Student: A glutamate on one loop of the target, a DUF2250 domain-containing protein from Thermococci, meets both chains of an antibody Fv in the starting design. How should I read what happens around it and beyond?

The target sequence is MAKSPKLMALLKLIDDLGENAYWPQIVNKANNYGLKFIELRPLLEYALKKGYVREEGEIYVINVKIKR

The starting Fv is VH: EVQLVESGAEVKKPGASVKVSCKASGYTFTDYNIHWVRQAPGQRLEWMGWINPNIGITKYSQKFQDRVTITRDTSASTAYMELSSLRSEDTAIYYCARFNRRPPDSDEISLGYALGYWGQGTLVTVSS VL: QSALTQPASVSGSPGQSITISCTGTSSDFGNRFYISWFQQHPGKAPKLMLYDVSERPSGVSSRFSGSKSGNTASLTISGLQAEDEADYYCSSSLPLFRFVFGGGTKLTVL

Modelled complex:
């Protein structure tokens, strides 16, 4: 299944943040990955629904191996 | 070079508290949690908790949550672990540790998180 | 809280290969994937030898390899050398970046 470039950018951002993958940090760093604020919530909800990301408390964690 | 340097050994009486420091260098302190792990003589490693130095949030092991407090000073790139109401069974070496970094230029996301950098350890002796 | 079970000791001769096992429950192992191995010499801090089951950090010899099958992870040391004599701990990640450690295995090189 092919992933969109914007989805891949979000997954890279979450992976790079690691233990800092809290929503405020995702927002703060998004522009460095070519992601606009308005895009973040829909992309994150899609990633959660598809199981690419999981939520542990307030931290988002990569849930699958993916090619960056 | 990532380094975690801990404060010196401590001798305490039962009922006292101890505060161990962990000074980080060689990386951006706020990018990684600082974890605390202890090891009593001849015993296994025990995870105690972590602090996220960026926002100050902590998570504690259920075993220690009533007695442990982990804090940080971001201007000093230093984390602290305080253990109160000390008992003789708290005699142990106390380590701070940080996650290893995924290799730069990796074209795959690793699912593994592991404590790749460790302080030298702080011996805390609790004796009457 | 979850227990990881390791043999108390293993031994081998120089040049041989040895394997140390680490067994958990299916809820801890089959659904959580972050198995790591640490080497600890007396009086020293633990050293990360493997993470994510089989990944070696920079500077760790290729003589150390790892695998996982079901609820058992394995550390294999090939070409055993005297300096490999140490305690070895497996570890598993739990949610919210918590950790559990195995009881440890003392490796003796005879």
């Amino acid at each position: 299944m092919a992933k969109s470039p914007k989805l891949m950018a979000l997954l890279k951002l979450i992976d790079d943040l690691g233990e800092n993958a809290y929503w405020p940090q995702i927002v703060n760093k998004a522009n460095n990955y070519g992601l606009k604020f308005i895009e973040l919530r829909p992309l994150l909800e899609y990633a959660l629904k598809k199981g690419y990301v999981r939520e542990e408390g307030e931290i988002y964690v990569i849930n699958v191996k993916i090619k960056r | 070079e990532v380094q975690l340097v801990e404060s010196g050994a401590e001798v305490k009486k039962p009922g006292a508290s101890v505060k161990v420091s962990c000074k980080a260098s060689g990386y951006t302190f706020t990018d990684y949690n600082i974890h605390w792990v202890r090891q009593a003589p001849g015993q296994r490693l025990e995870w105690m908790g972590w602090i996220n130095p960026n926002i100050g949030i902590t998570k504690y092991s259920q075993k220690f949550q009533d007695r442990v407090t982990i804090t940080r000073d971001t201007s000093a790139s230093t984390a602290y672990m305080e253990l109160s109401s000390l008992r003789s069974e708290d005699t142990a070496i106390y380590y701070c540790a940080r996650f290893n970094r995924r290799p730069p230029d990796s074209d795959e996301i690793s699912l593994g998180y592991a404590l790749g950098y460790w302080g030298q350890g702080t011996l805390v002796t609790v004796s009457s | 809280q979850s227990a990881l079970t390791q043999p108390a000791s293993v031994s081998g001769s120089p040049g041989q290969s040895i394997t140390i096992s680490c067994t958990g429950t299916s809820s801890d192992f089959g659904n959580r994937f972050y198995i790591s191995w640490f080497q600890q010499h007396p009086g020293k801090a633990p050293k990360l030898m493997l993470y994510d089951v089989s990944e070696r950090p920079s500077g760790v010899s290729s003589r150390f390899s790892g695998s996982k099958s079901g609820n058992t992870a394995s550390l294999t040391i090939s070409g055993l050398q005297a300096e490999d004599e140490a305690d070895y701990y497996c570890s598993s990640s739990l949610p919210l970046f918590r950790f559990v450690f195995g009881g440890g295995t003392k490796l003796t090189v005879l």

Tutor: As prediction: every structure and binding verdict here is computed, not measured. That glutamate is E19, hydrogen bonded by H:N33 and H:H35 and flanked by H:F99 and L:F97. H: and L: mark the heavy and light chains, each numbered sequentially, and unprefixed residues are the target's. Each mutant is built on and compared with the template, the best design so far.

Student: L:S54 in CDR-L2 and L:S93 in CDR-L3 have no steady hold on the target. Do L:S54D and L:S93R together leave predicted binding better or worse?

Tutor: Better, and this mutant becomes the template. L:R93 forms a salt bridge with E56, L:D54 just reaches K65, and H:Y113 gains a hydrogen bond to the I62 backbone. Both new charges complement their neighbors, which probably helps, though their shares can't be separated.

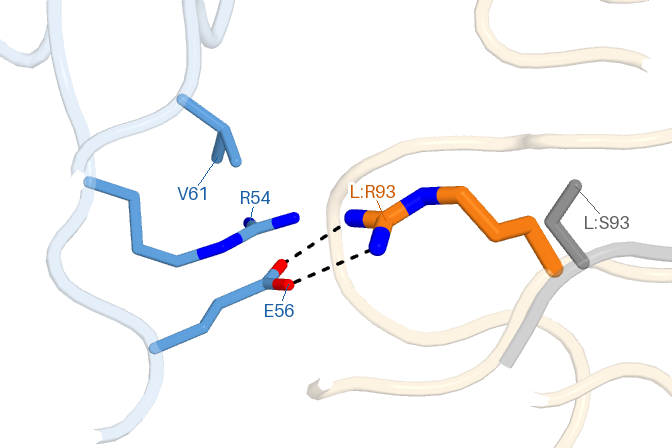
L:S93R near R54, E56 and V61, with the old side chain gray, the new one orange and target residues blue. The close-ups each come from a single predicted structure, whose polar contacts are dashed; the text counts only contacts that most of the models share.

Student: H:R102 in CDR-H3 pairs with D15 and D16, though it lies near the like-charged K12. L:F97 in CDR-L3 rests against E19, I59 and V61. Would H:R102N with L:F97E hurt binding?

Tutor: Yes, it's predicted to hurt badly, and no reliable pose emerges. Removing salt bridges while putting an acid beside E19 and a hydrophobic patch offers more than one plausible cause.

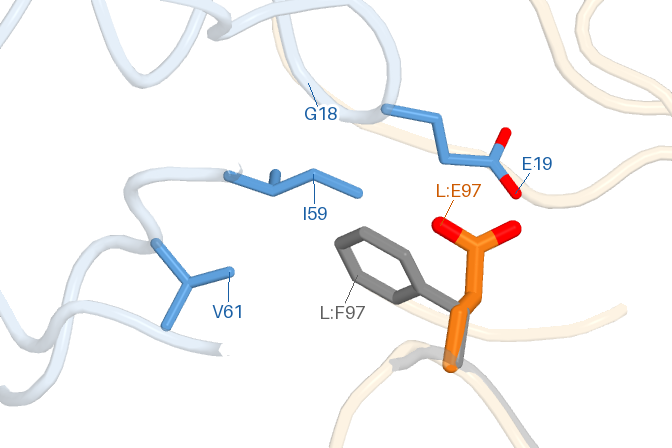
L:F97E overlaid on the template's pose, near E19, I59 and V61.

Student: In CDR-H1, the H:T30 backbone bonds to N20, and H:N33 bonds to E19 through both backbone and side chain. Is H:T30S with H:N33S a stronger or weaker candidate?

Tutor: Much weaker, the prediction says. H:S30 only grazes N20, and H:S33 touches E19 without hydrogen bonding. Serine may be too short to replace the asparagine, although either mutation could contribute.

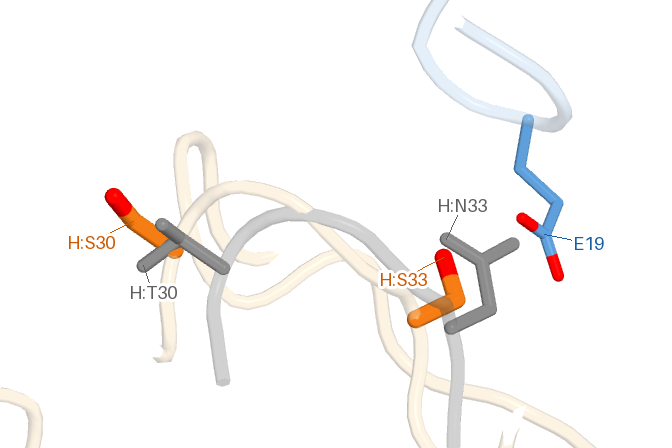
H:N33S and H:T30S, with E19.

Student: L:D52 in CDR-L2 brushes K65, and L:P95 in CDR-L3 lies against E56. Does L:D52P with L:P95I bind more tightly or more loosely?

Tutor: Far more loosely, as modelled. L:I95 still meets E56, but L:P52 loses touch with the target, and hydrogen bonds from H:N33 to E19 and H:Y113 to I62 disappear. Proline restricts the backbone, so adding one and removing another may reshape both loops.

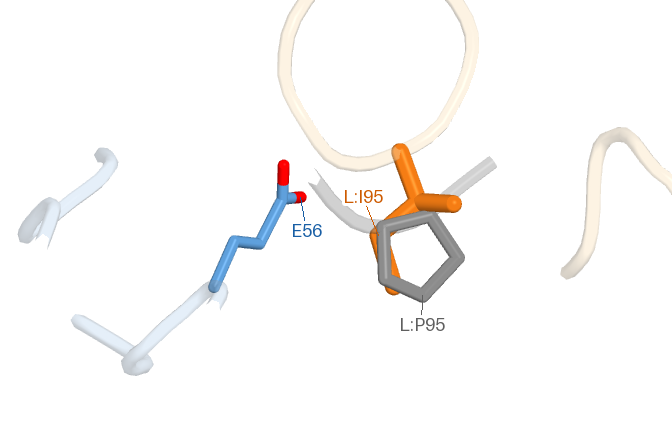
L:P95I beside E56.

Student: H:Y113 in CDR-H3 covers V61 and bonds to the I62 backbone. What's the expected outcome of H:Y113Q?

Tutor: Likely impaired. Glutamine hardly reaches V61 and loses the bond to I62. A polar side chain is presumably a poor cover for this hydrophobic stretch of strand.

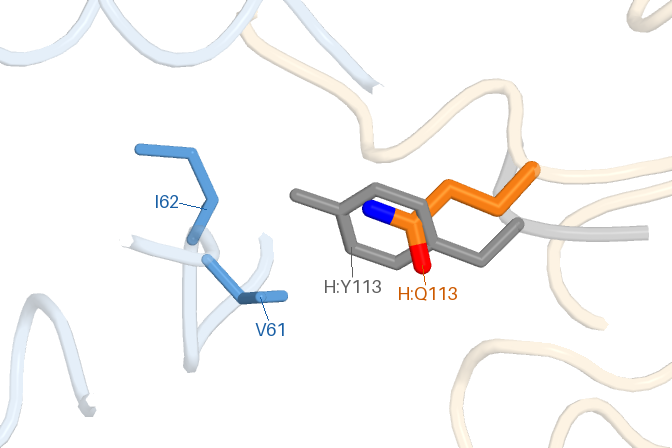
H:Y113Q near V61 and I62.

Student: H:S110, also in CDR-H3, skims D15. What's the predicted effect of H:S110N?

Tutor: Neutral, so the template stays. H:N110 makes a backbone hydrogen bond to D15, while H:L111 stops packing against I62. The gain and loss may cancel.

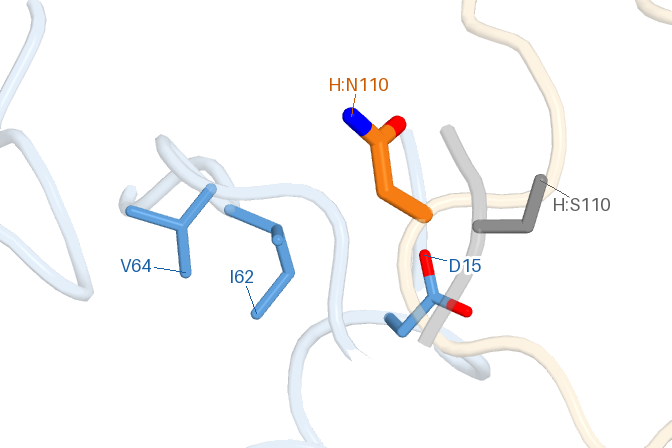
H:S110N near D15, I62 and V64.

Student: H:N52 in CDR-H2 bonds to N20 and the E19 backbone, and L:P95 touches E56. Is predicted binding better or worse with H:N52P and L:P95A?

Tutor: Far worse, with no trustworthy pose. Proline cannot supply asparagine's hydrogen bonds, and alanine loosens a backbone that proline constrained. Either could be responsible.

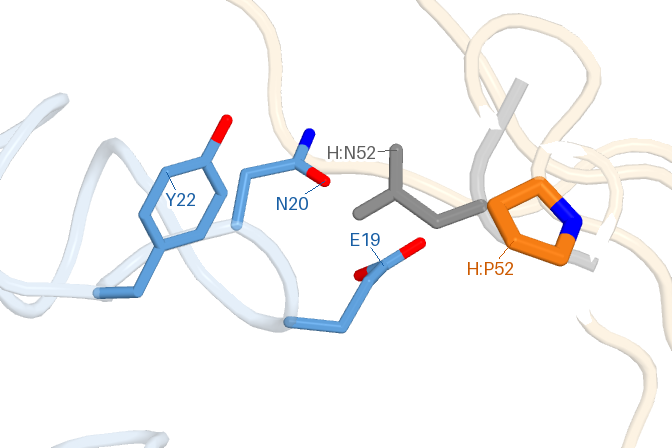
H:N52P near E19, N20 and Y22.

Student: The H:D31 backbone in CDR-H1 bonds to N20, and L:F97 spans E19, I59 and V61. Would H:D31S with L:F97L hurt?

Tutor: Yes, a large loss is predicted. H:S31 barely meets E19 and N20, while L:L97 keeps E19 and I59 but misses V61. The bonds from H:H35 to E19 and H:Y113 to I62 also go. A flat ring may support this region better than leucine, but the pairing leaves that uncertain.

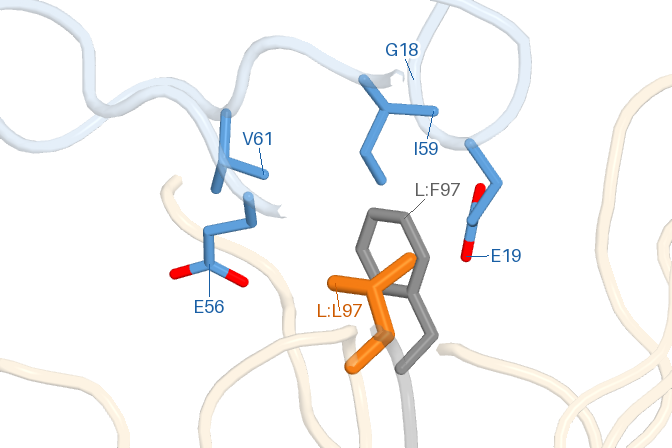
L:F97L near E19, E56, I59 and V61.

Student: H:W50 in CDR-H2 grazes Y22, and H:Y113 holds V61 and I62. Would H:W50F with H:Y113W be stronger or weaker?

Tutor: Much weaker, it seems from the model. Neither new ring keeps a steady contact, and a new salt bridge from H:D107 to K67 doesn't rescue the mutant. Tryptophan may be too bulky for the tyrosine's place, though H:W50F could matter too.

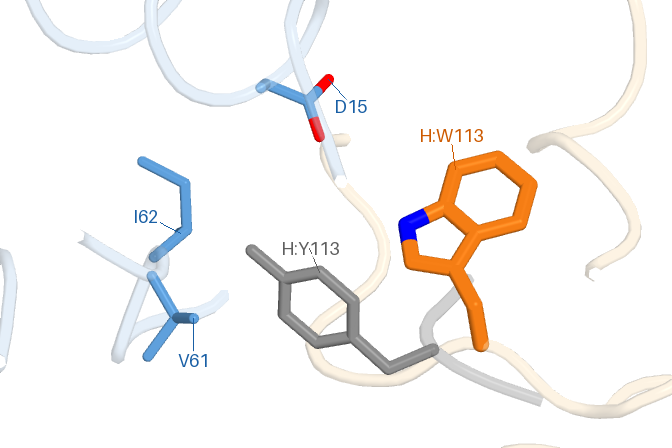
H:Y113W near D15, V61 and I62.

Student: H:N54 in CDR-H2 lightly touches N20 and Q25. Does H:N54L bind more tightly or more loosely?

Tutor: More tightly, by prediction, and it becomes the template. Leucine settles against Q25 on a target helix. Elsewhere, L:Y34 gains a hydrogen bond to N63 and H:D31 loses its bond to N20. Even polar glutamine has a carbon stem, and packing there probably offers more than the asparagine's glancing contact.

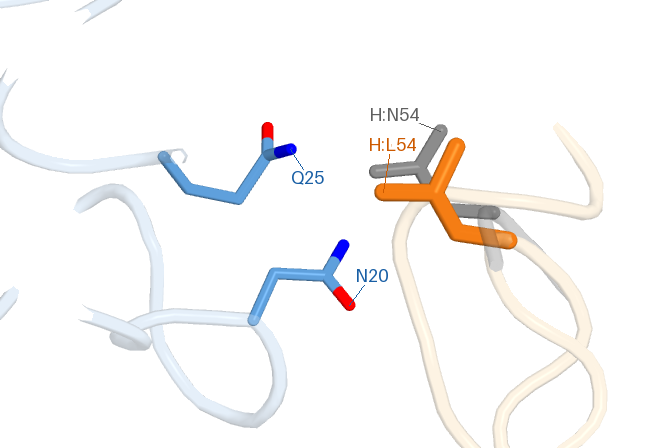
H:N54L near N20 and Q25.

Student: In CDR-H3, H:R101 bonds to the D16 backbone. H:I109 nestles among L11, D15, I62 and I66, and pairs backbone to backbone with I66. What's expected of H:R101Y with H:I109F?

Tutor: Likely impaired binding. H:F109 keeps those contacts and extends to M8, K12, K67 and R68, but H:Y101 has no steady partner, and H:Y113 loses its V61 packing and I62 bond. The larger ring may displace the loop, or the arginine may be missed. Touching more residues doesn't guarantee a better fit.

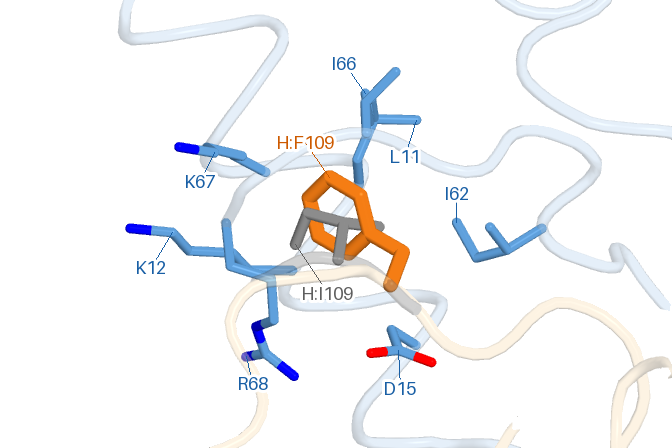
H:I109F among L11, K12, D15, I62 and I66.

Student: L:P95 still sits against E56. What's the predicted effect of L:P95S alone?

Tutor: Strongly negative, with no dependable pose. This isolates the proline, whose replacement by isoleucine or alanine also accompanied large losses. Since isoleucine kept the E56 contact, I infer that proline mainly shapes CDR-L3, positioning L:L96 and L:F97.

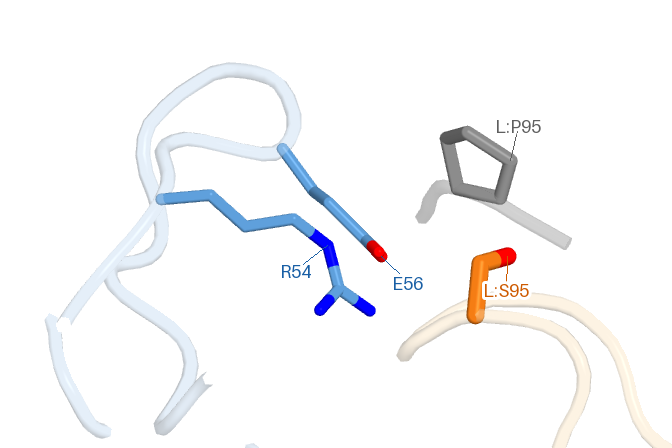
L:P95S near R54 and E56.

Student: H:L54 leans on Q25, and L:F97 on E19, I59 and V61. Do H:L54W and L:F97H make predicted binding better or worse?

Tutor: Neither; it looks about equal, and the template stays. Tryptophan still packs against Q25, and histidine against E19 and I59, though H:N52 loses its bond to the E19 backbone. Like leucine, histidine misses V61, so that contact alone can't explain the difference between those mutants. Keeping a flat ring may matter more.

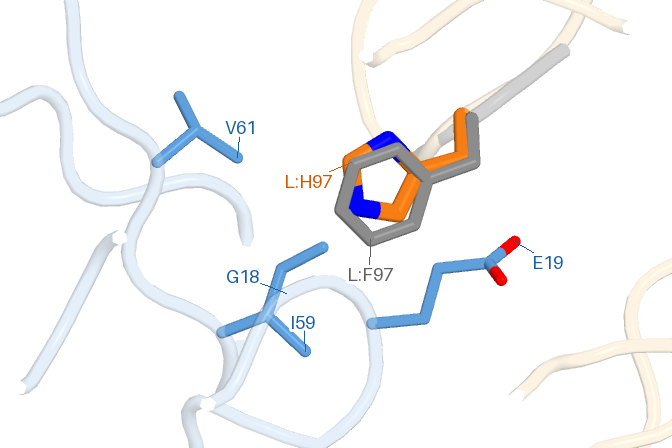
L:F97H near E19, I59 and V61.

Student: H:Y113 packs against V61 and I62 and bonds to the latter's backbone, while L:F97 has its usual partners. Would H:Y113F with L:F97K hurt?

Tutor: Yes, it's predicted to hurt greatly. L:K97 gains a salt bridge with E19 and a backbone bond to E56, but leaves I59 and V61. H:F113 has no steady contact, the H:H35 bond to E19 goes, and so does a salt bridge from L:D54 to K65. The new charge pair apparently can't repay the lost packing and bonds, whichever mutation causes them.

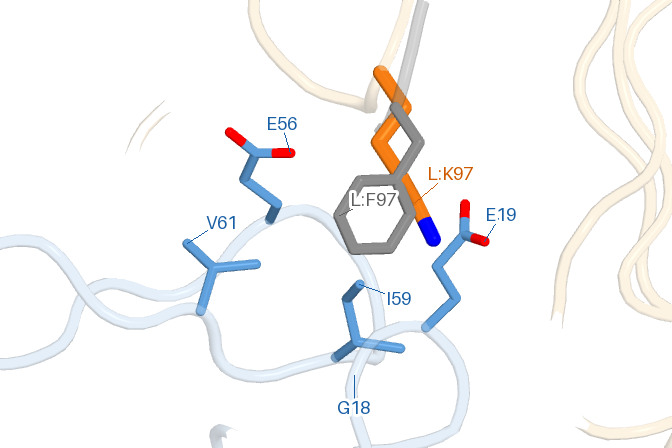
L:F97K near E19, E56, I59 and V61.

Student: H:F99 in CDR-H3 flanks E19. Is H:F99L a stronger or weaker candidate?

Tutor: Neither; it seems equivalent in the prediction and isn't kept. Leucine also packs against E19, although L:Y34 loses its bond to N63. Hydrophobic bulk appears sufficient here, without a ring.

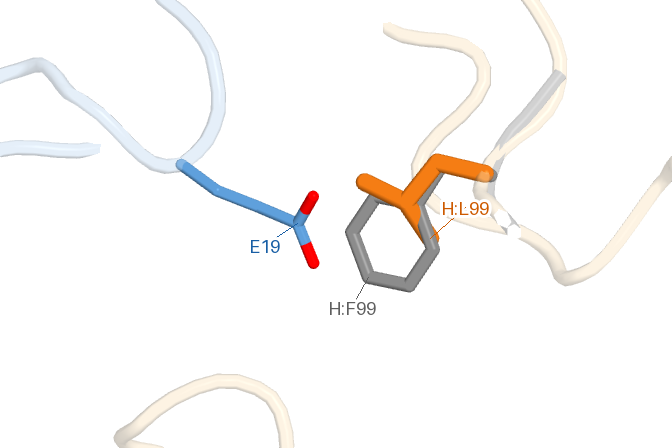
H:F99L beside E19.

Student: With H:Y113 still on V61 and I62, and L:F97 on E19, I59 and V61, does H:Y113M with L:F97H bind more tightly or more loosely?

Tutor: Neither; it's predicted to bind about as well, so the template stands. Histidine again meets E19 and I59. Methionine lacks the bond to I62 but packs against V61, which the glutamine, tryptophan and phenylalanine mutants failed to do. That suggests covering V61 matters more than the hydrogen bond.

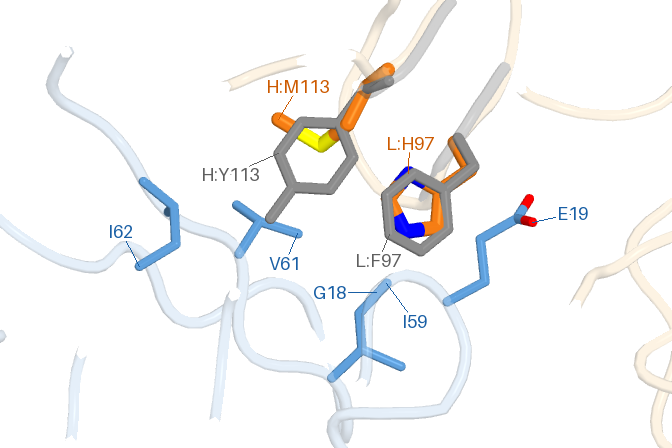
L:F97H and H:Y113M near E19, I59, V61 and I62.

Student: In CDR-H3, H:D107 just brushes R68, and H:L111 rests on I62. What's the expected outcome of H:D107Y with H:L111G?

Tutor: Likely improved, making this the template. H:Y107 lies along K65, I66 and K67, and the H:G111 backbone bonds to D15. H:D105 and H:S106 gain backbone bonds to R68 and H:E108 reaches M8, while H:R102 gives up its salt bridges with D15 and D16. Glycine's flexibility may let the loop resettle as tyrosine covers the target's tail, but neither mutation is tested alone.

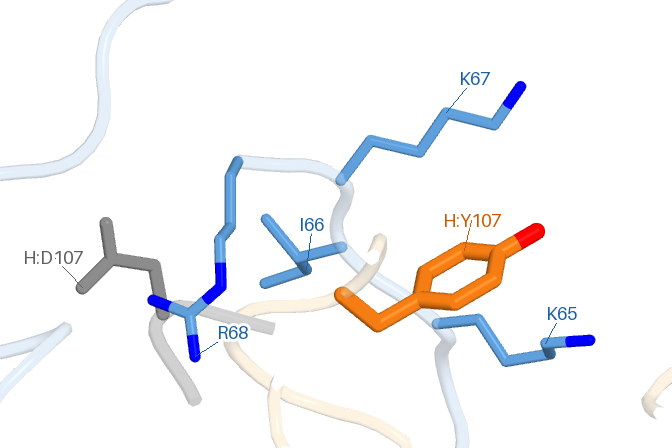
H:D107Y near K65, I66, K67 and R68, with the previous binder overlaid on the new pose.

Student: Which design comes out best overall?

Tutor: The one carrying L:S54D, L:S93R, H:N54L, H:D107Y and H:L111G. It is predicted to bind far better than the start, with a confidently modelled interface.

Its sequence is VH: EVQLVESGAEVKKPGASVKVSCKASGYTFTDYNIHWVRQAPGQRLEWMGWINPLIGITKYSQKFQDRVTITRDTSASTAYMELSSLRSEDTAIYYCARFNRRPPDSYEISGGYALGYWGQGTLVTVSS VL: QSALTQPASVSGSPGQSITISCTGTSSDFGNRFYISWFQQHPGKAPKLMLYDVDERPSGVSSRFSGSKSGNTASLTISGLQAEDEADYYCSSRLPLFRFVFGGGTKLTVL

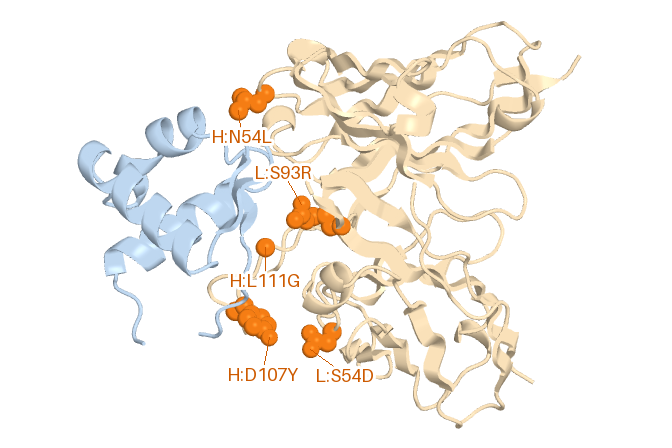
The whole final complex, with the target pale blue, the binder pale orange and side chains that differ from the start as orange spheres.

Student: So what does this target want from a binder?

Tutor: Around E19 and N20, the predictions favor hydrogen bonding from H:N33, H:H35 and H:N52, with hydrophobic bulk at H:F99. They favor a flat ring at L:F97 beside I59, proline at L:P95, and tyrosine at H:Y113 to cover V61, with methionine apparently tolerated. Q25 suits a sizable hydrophobic side chain such as H:L54.

Along the target's tail, they favor CDR-H3 backbone pairing with I66 and R68, with H:I109 tucked against L11 and I62, and H:Y107 together with H:G111. Complementary charges fit too: L:R93 for E56, and L:D54 for K65.

They argue against replacing L:P95 or making H:Y113 a glutamine. Less certainly, because those mutations come in pairs, they also disfavor a charge at L:F97 and stripping hydrogen bonds from the E19 loop.